# Substitutions in a minibinder against the twinfilin ADF-H domain

The binder covered a helical stretch of the ADF-H domain of *Aedes aegypti* twinfilin, together with neighbouring strands and loops. This surface offered nonpolar side chains interspersed with charged ones.

Target sequence: QTGIKANAELLKFFGKCKDGKTRVLKVSIENEELALVDHKAVKKDWEKDYDALVKPLVEDDVPCYILYRLDYKIPTGYAWLLLSWVPEAATVRQKMLYASTKATLKLEFGSSNIKEEINATTKEETTLKGYQKHKI

Starting binder, 81 residues: SNNGGFSPAELEVFRVVEEFMDRRYRAAKRAGDLDSLRALLAEILVYFTRREYRFLIKRMKENGYDPELIRIIQEVWEALQ

A model of the two together, with the target as the first chain:
């Protein structure tokens, strides 16, 4: 698990996605690399976009990372949420890969931009309501 | 003998997990920073099922890992419940 890094496409997109037009990106570990799987543009404010854009990206039994742009500002731009989706049905190997690779993802994306994190094992935890419960 | 219903490939993953946790425990103990170990363990164990957790503990006891490490893992698990 040491040495898993973002591939070239993902690194390029990390820079591009901070242009104010990207709401969410889906990242997975593929072929021992962090890879861009999908992304969606801003449509409405972040709360109204959340369930509509995140739900299609979260696949049953398939772990991934979701980087979601919140609309509040911090010194380095907008704040982002890192949602780590690792379902209960995932194998121990996948659980270890995603748990141990998260730090590299955060560093490569920009640790200062990630202001909120959720470790989700159920679909409920991937919803806006789940996000709101996490903050309590 | 009791593989907990896990395949040979899965058993190898448990071995890697155990060795990883032990290596990080020894480093944290040398650094006097067991709090960082607890945070790391929470990041991992949050995804484990109770079946996986119980099997991990059983294996670590059988394989003679440091009782302090095993206790810390158990404490982190209980805190996550």
């Amino acid at each position: 698990q040491t040495g898993i890094k973002a591939n070239a496409e993902l690194l390029k997109f990390f820079g591009k996605c901070k242009d104010g037009k990207t709401r969410v990106l889906k990242v997975s570990i593929e072929n021992e690399e962090l890879a861009l799987v999908d992304h969606k543009a801003v449509k409405k404010d972040w709360e109204k976009d959340y369930d509509a854009l995140v739900k299609p990206l979260v696949e049953d039994d398939v772990p991934c990372y979701i980087l979601y742009r919140l609309d509040y500002k911090i010194p380095t731009g907008y704040a982002w949420l890192l949602l780590s989706w690792v379902p209960e049905a995932a194998t121990v190997r996948q659980k270890m890969l995603y748990a141990s690779t998260k730090a590299t993802l955060k560093l490569e994306f920009g640790s200062s931009n990630i202001k909120e994190e959720i470790n989700a094992t159920t679909k409920e935890e991937t919803t806006l309501k789940g996000y709101q419960k996490h903050k309590i | 003998s009791n593989n907990g219903g896990f395949s040979p490939a899965e058993l190898e993953v448990f071995r890697v997990v155990e060795e990883f946790m032990d290596r990080r425990y020894r480093a944290a103990k040398r650094a006097g920073d067991l709090d960082s170990l607890r945070a790391l363990l929470a990041e991992i164990l949050v995804y484990f099922t109770r079946r996986e957790y119980r099997f991990l503990i059983k294996r670590m006891k059988e394989n003679g890992y440091d009782p302090e490490l095993i206790r810390i893992i158990q404490e982190v698990w209980e805190a996550l419940q």

All structures and outcomes were computed by modelling and comparing complexes, and none was measured. Each step modified the parent sequence, meaning the best design up to that point. Substituted residues always belong to the binder.

## Step 1: Tyrosine in place of Val13, asparagine in place of Tyr47

Val13, in helix 1, touched target Val92 and Arg93. Tyr47, in helix 2, lay against target Val86, Lys95, Ala99, Asn119 and Thr121, hydrogen bonding to Asn119 and, through its backbone, to Lys95. Were the binder to take on both substitutions, the predicted result would be a large loss of binding. No reliable complex emerged, perhaps because asparagine could not fill the ring's space.

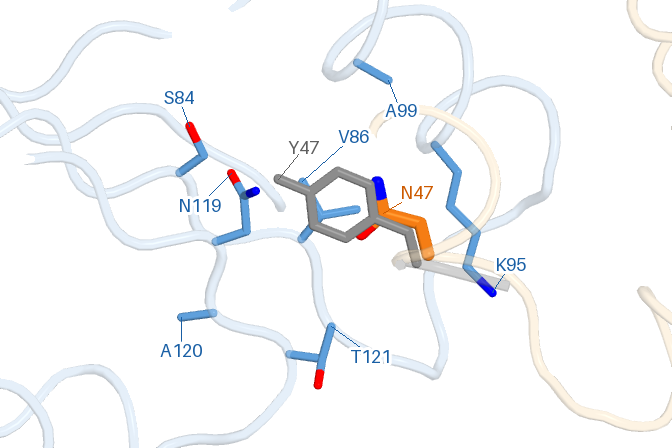
Asparagine (orange) in place of Tyr47 (gray), overlaid on the parent's pose, with target residues including Val86, Lys95 and Asn119 in blue. The close-ups each come from a single predicted structure, whose polar contacts are dashed; the text goes by what most predictions agree on, which may be fewer bonds.

## Step 2: Serine in place of Asn3, glutamate in place of Arg71

Neither loop residue Asn3 nor Arg71, in helix 4, touched the target consistently. With these substitutions, the modelled interaction was severely undermined. The binder's placement became uncertain, which the contacts did not explain.

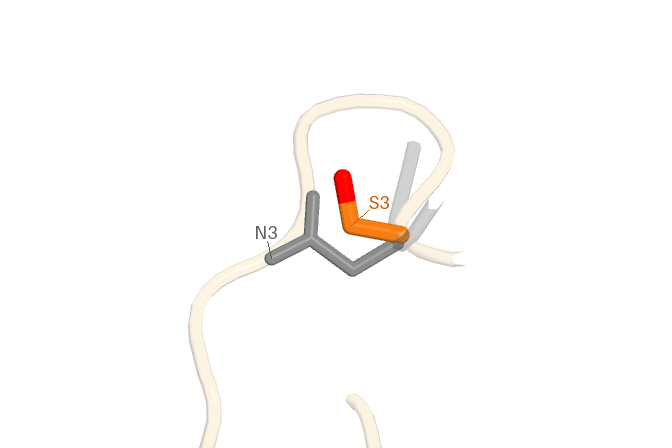
Serine in place of Asn3, with no target residue near enough to show.

## Step 3: Tryptophan in place of Val17, leucine in place of Glu43

Val17, in helix 1, rested on target Met96, while Glu43, in helix 2, formed a salt bridge with target Lys102. The computed change in binding was a steep decrease, with no dependable pose. Leucine could not pair with lysine, and tryptophan may have crowded Met96.

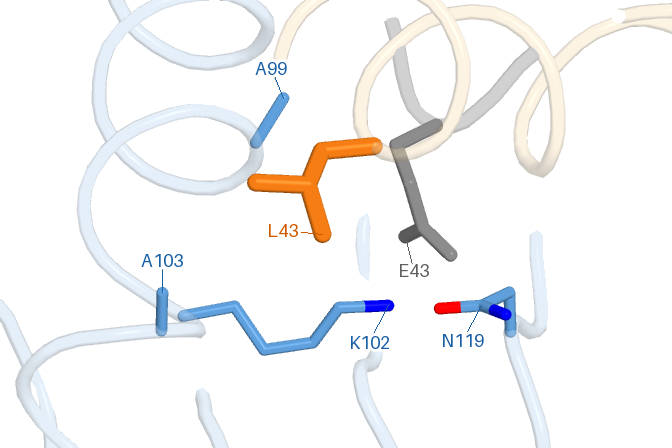
Leucine in place of Glu43, near target Lys102 and Asn119.

## Step 4: Leucine in place of both Phe20 and Glu43, valine in place of Ile44

Phe20 (helix 1) and Ile44 (helix 2) both touched target Met96. Ile44 also reached target Ala99, and Glu43 paired with target Lys102. In the modelled complex, the variant bound far less favorably than the parent sequence. Its contacts were unresolved, but smaller side chains plausibly loosened the packing as the charge pair was removed.

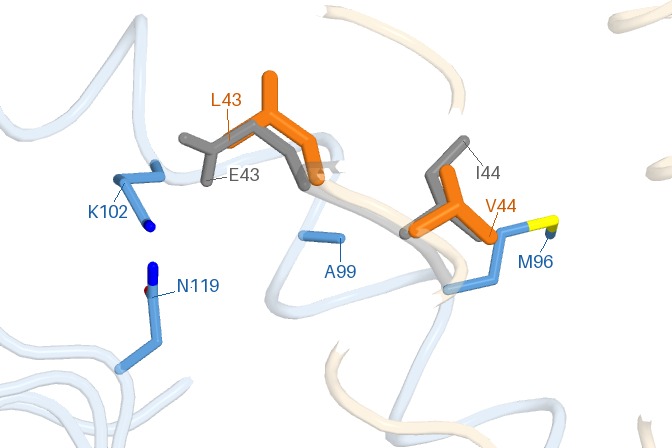
Leucine in place of Glu43 and valine in place of Ile44, near target Met96, Ala99 and Lys102.

## Step 5: Tyrosine in place of Ala9, valine in place of Glu52

Ala9, in helix 1, had no steady partner. Glu52, in helix 3, touched target Val92 and formed a salt bridge with target Lys95. Predicted engagement of the target waned sharply, leaving no trustworthy pose. Valine, uncharged and poorly suited to helices, may have cost both the bridge and local stability.

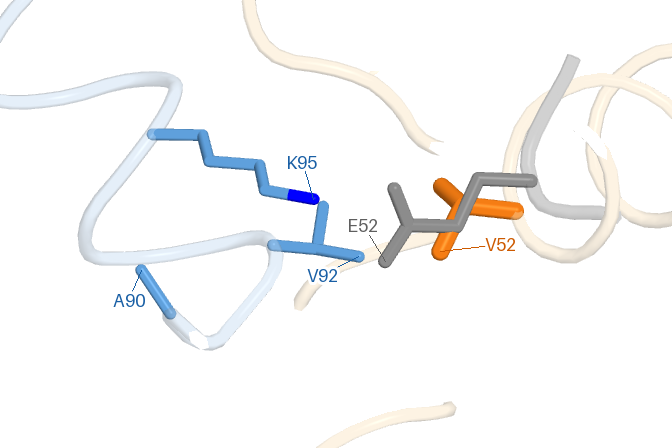
Valine in place of Glu52, near target Val92 and Lys95.

## Step 6: Asparagine in place of Val46, histidine in place of Tyr47

Both helix 2 residues touched target Asn119, part of the broad patch beneath Tyr47. The substitutions greatly weakened predicted binding. Asn46 made no steady contact. His47 retained target Val86 and Lys95, including the backbone hydrogen bond, but lost Ala99, Asn119 and Thr121. Although binder Phe20 now reached target Thr2, the smaller, more polar ring probably covered too little surface.

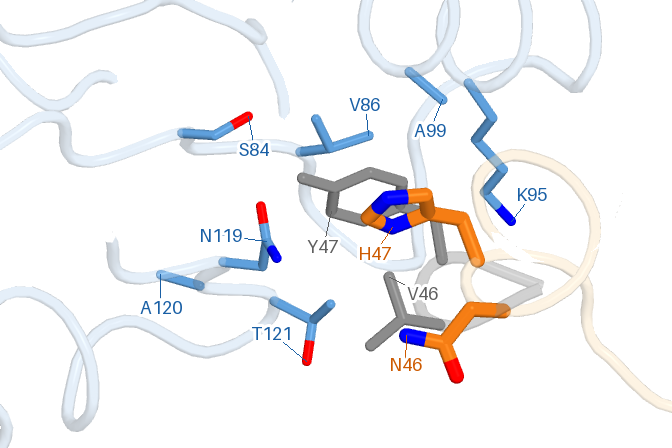
Histidine in place of Tyr47 and asparagine in place of Val46, near target Val86, Lys95 and Asn119.

## Step 7: Threonine in place of Val13, lysine in place of Glu43, leucine in place of Glu52

Val13 met target Val92 and Arg93, and the glutamates paired with target Lys102 and Lys95. Were the binder to adopt these substitutions, a large loss of binding would be expected. It could not be placed reliably, possibly because the salt bridges were removed and Lys43 repelled target Lys102.

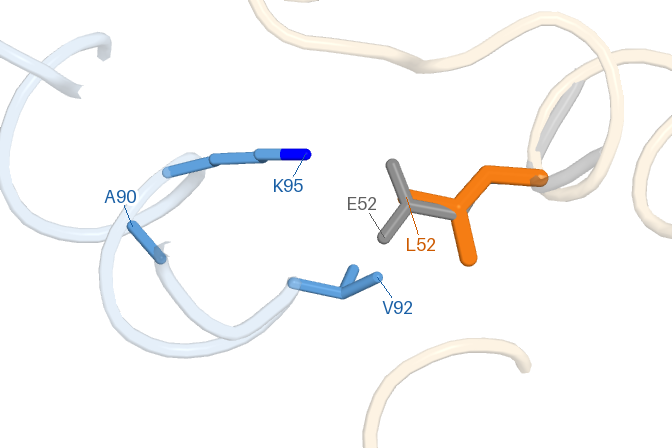
Leucine in place of Glu52, overlaid on the parent's pose near target Val92 and Lys95.

## Step 8: Isoleucine in place of Ala9, arginine in place of Tyr47, tyrosine in place of Glu52

Ala9 lacked a regular contact, whereas Tyr47 and Glu52 both engaged target Lys95. Owing to these substitutions, the computed interaction was badly undermined, and no convincing arrangement remained. Adding positive charge near Lys95 while removing its acidic partner was probably unfavorable.

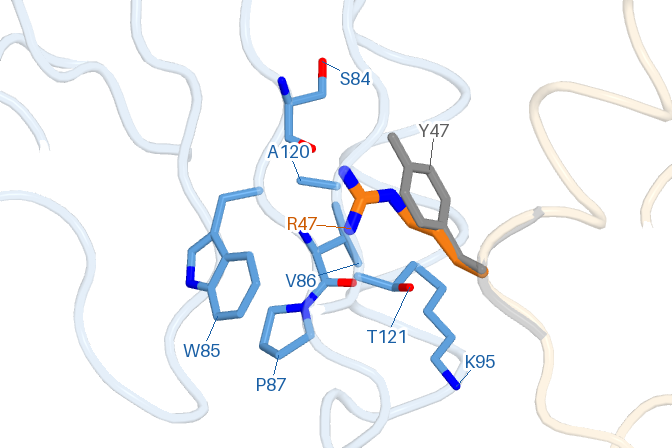
Arginine in place of Tyr47, overlaid on the parent's pose near target Val86, Lys95 and Thr121.

## Step 9: Tyrosine in place of Phe20, phenylalanine in place of Tyr47, arginine in place of Thr49

Phe20 touched target Met96, Tyr47 hydrogen bonded to target Asn119, and loop residue Thr49 met target Glu88. The predicted change in binding was an increase, and this variant became the parent sequence.

Tyr20 stayed on Met96. Phe47 lost the Asn119 hydrogen bond but kept the ring's packing and the backbone bond, suggesting that the hydroxyl was dispensable. Arg49 touched Glu88 and hydrogen bonded to its backbone, though it approached the like-charged target Lys95. That bond may have helped, but no single substitution could be credited.

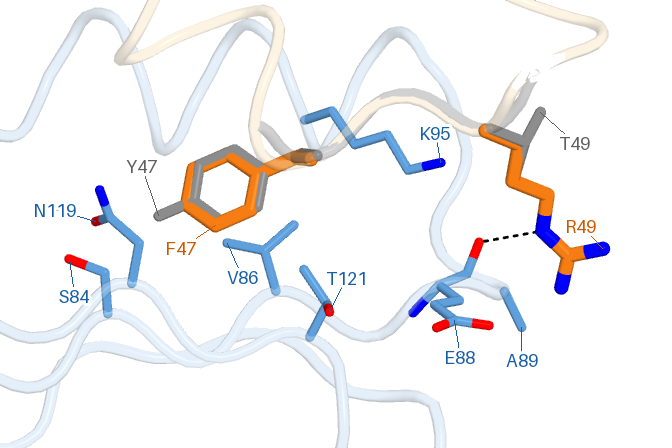
Phenylalanine in place of Tyr47 and arginine in place of Thr49, near target Val86, Glu88 and Lys95.

## Step 10: Histidine in place of Glu10, asparagine in place of Glu43, phenylalanine in place of Ile44

Glu10, in helix 1, had no steady partner. Glu43 paired with target Lys102 and, in this parent, hydrogen bonded to Asn119; Ile44 touched target Met96 and Ala99. In simulation, the variant bound far less favorably than the parent sequence. Its pose was uncertain; lost charge and an oversized ring were plausible causes.

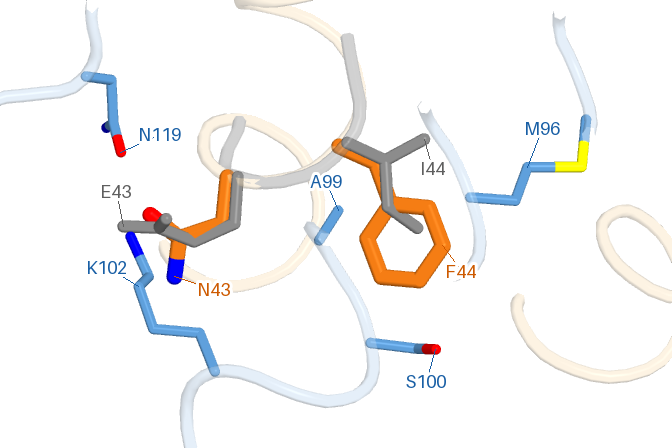
Phenylalanine in place of Ile44 and asparagine in place of Glu43, near target Met96, Ala99 and Lys102.

## Step 11: Glutamine in place of both Phe47 and Glu52

Phe47 lay against target Lys95, whose charge Glu52 balanced. Modelled engagement fell steeply, and no clear binding mode appeared. Glutamine, neither aromatic nor charged, probably filled neither role.

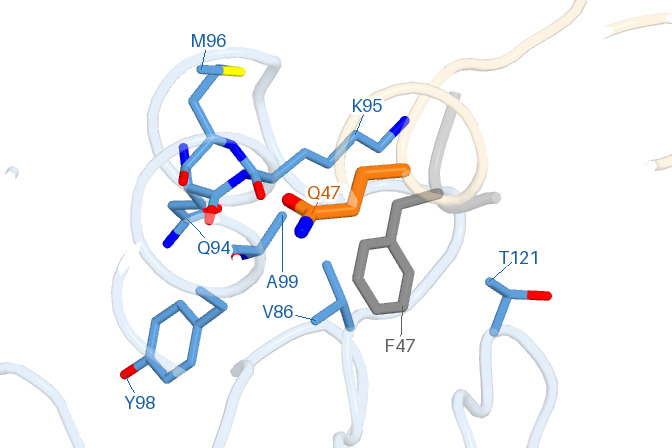
Glutamine in place of Phe47, overlaid on the parent's pose near target Val86, Lys95 and Ala99.

## Step 12: Tryptophan in place of Val13, methionine in place of Phe14, arginine in place of Glu52

Val13, its helix neighbour Phe14 and Glu52 all touched target Val92. The substitutions greatly weakened computed binding and left the pose unsettled. Packing around Val92 may have been disrupted, and Arg52 may have repelled target Lys95.

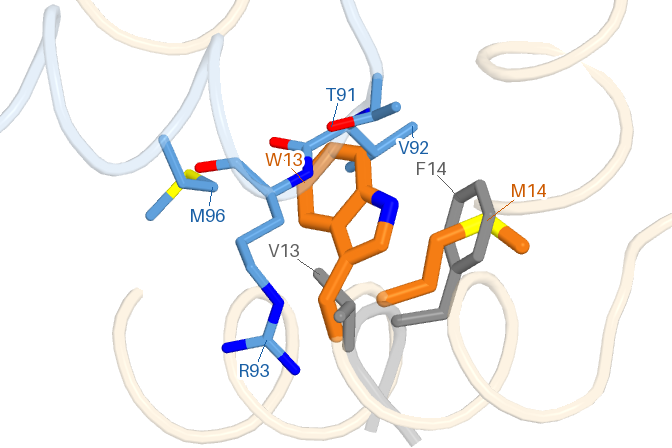
Tryptophan in place of Val13 and methionine in place of Phe14, overlaid on the parent's pose near target Val92 and Arg93.

## Step 13: Serine in place of Phe47, arginine in place of Glu52

Phe47 covered the patch around target Val86, and Glu52 paired with target Lys95. Were the binder to carry both substitutions, predicted binding would drop sharply. No reliable complex formed, presumably because serine left the patch bare and arginine reversed a complementary charge.

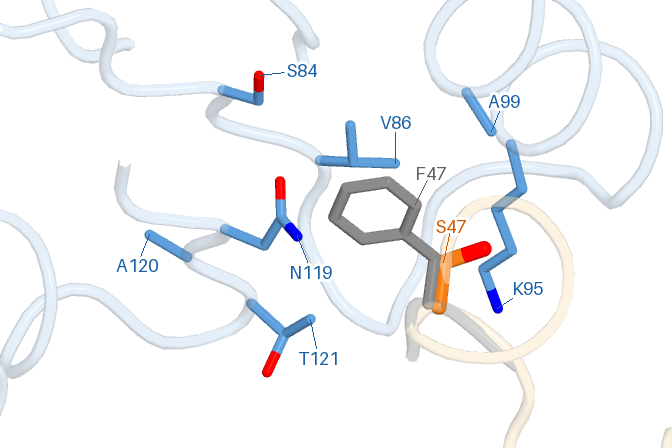
Serine in place of Phe47, overlaid on the parent's pose near target Val86, Lys95 and Asn119.

## Step 14: Arginine in place of both Glu43 and Glu52, phenylalanine in place of Ile44

The glutamates bridged to target Lys102 and Lys95, while Ile44 met target Met96 and Ala99. With these substitutions, the predicted interaction was heavily undermined. The binder found no definite position, consistent with repulsion from the lysines or crowding by Phe44.

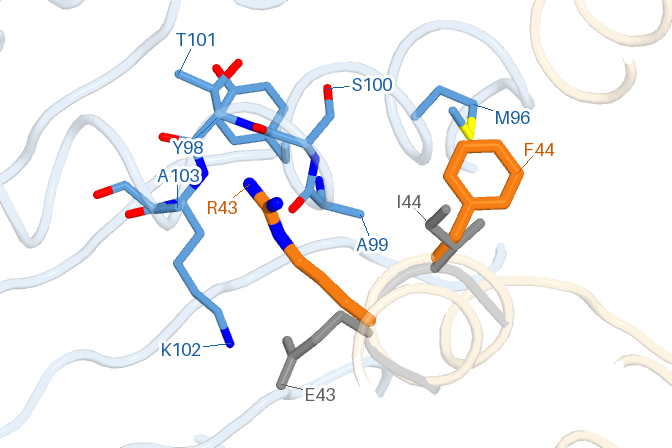
Arginine in place of Glu43 and phenylalanine in place of Ile44, near target Met96, Ala99 and Lys102.

## Step 15: Proline in place of Glu43, glycine in place of Arg49

Glu43 engaged target Lys102 and Asn119, and Arg49 held target Glu88. The computed change in binding was a large decrease, without a credible pose. Beyond removing those side chains, proline may have distorted helix 2 and glycine loosened the loop.

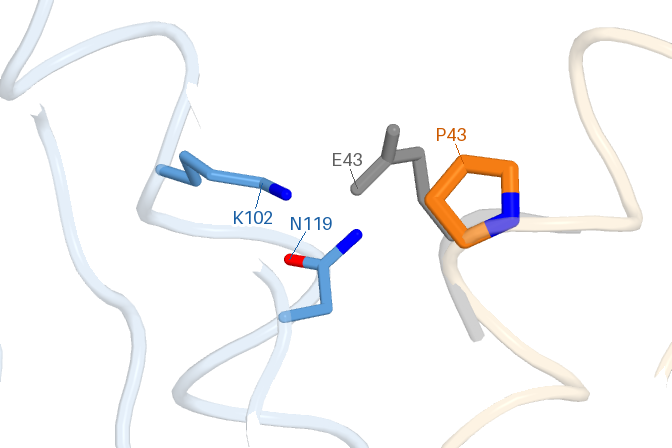
Proline in place of Glu43, near target Lys102 and Asn119.

## Step 16: Aspartate in place of Val13, threonine in place of Arg49

Val13 touched target Val92 and Arg93, and Arg49 bonded to target Glu88 close to Lys95. In the modelled complex, the variant bound far more favorably than the parent sequence, and both substitutions were kept.

Asp13 gave up Val92 but formed a salt bridge with Arg93. The restored Thr49 touched Glu88 without placing positive charge beside Lys95. Binder Val16, Val17 and Tyr20 gained contacts with target Arg93, Val92 and Thr2, respectively, and binder Glu43 no longer sat near the like-charged target Glu117. Better charge matching was the likely reason, although the two substitutions were not tested separately.

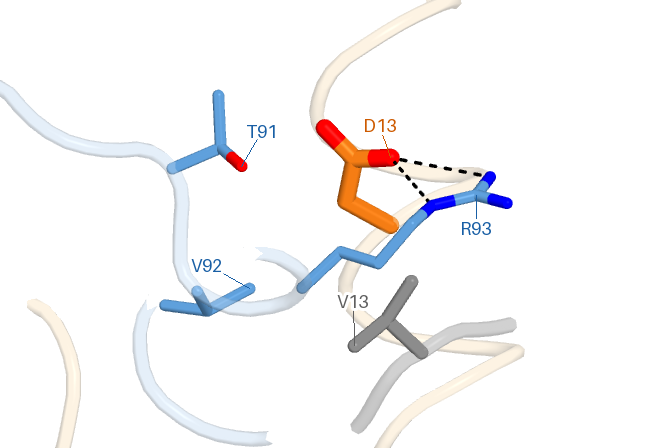
Aspartate in place of Val13, near target Thr91, Val92 and Arg93.

## Aspartate in place of Val13, tyrosine in place of Phe20, phenylalanine in place of Tyr47

The step 16 variant, carrying these net substitutions, was the best overall. It had a confidently modelled interface and was predicted to bind far better than the starting design.

Final sequence: SNNGGFSPAELEDFRVVEEYMDRRYRAAKRAGDLDSLRALLAEILVFFTRREYRFLIKRMKENGYDPELIRIIQEVWEALQ

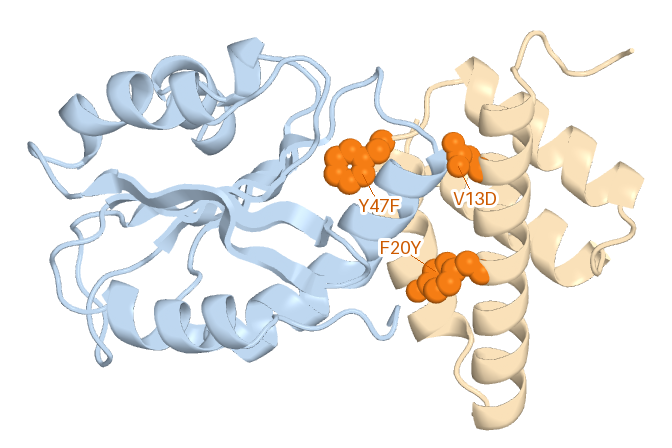
The final complex, with the target pale blue, the binder pale orange and side chains differing from the start as orange spheres.

The predictions favored a nonpolar centre, with binder Phe14, Val17 and Phe48 around target Val92, and binder Val17, Tyr20 and Ile44 around target Met96. Position 47 suited a broad aromatic ring, phenylalanine or tyrosine, spanning target Val86, Lys95, Ala99, Asn119 and Thr121. Around this centre they favored acids: binder Asp13, Glu43 and Glu52 opposite target Arg93, Lys102 and Lys95, respectively, with neutral Thr49 beside target Glu88.

The predictions disfavored variants with smaller polar or basic residues at 47, without glutamate at 43 or 52, or with bulky rings at 13, 17 or 44. Because substitutions always came in groups, and even a pair outside the interface fared poorly, these preferences remained inferences.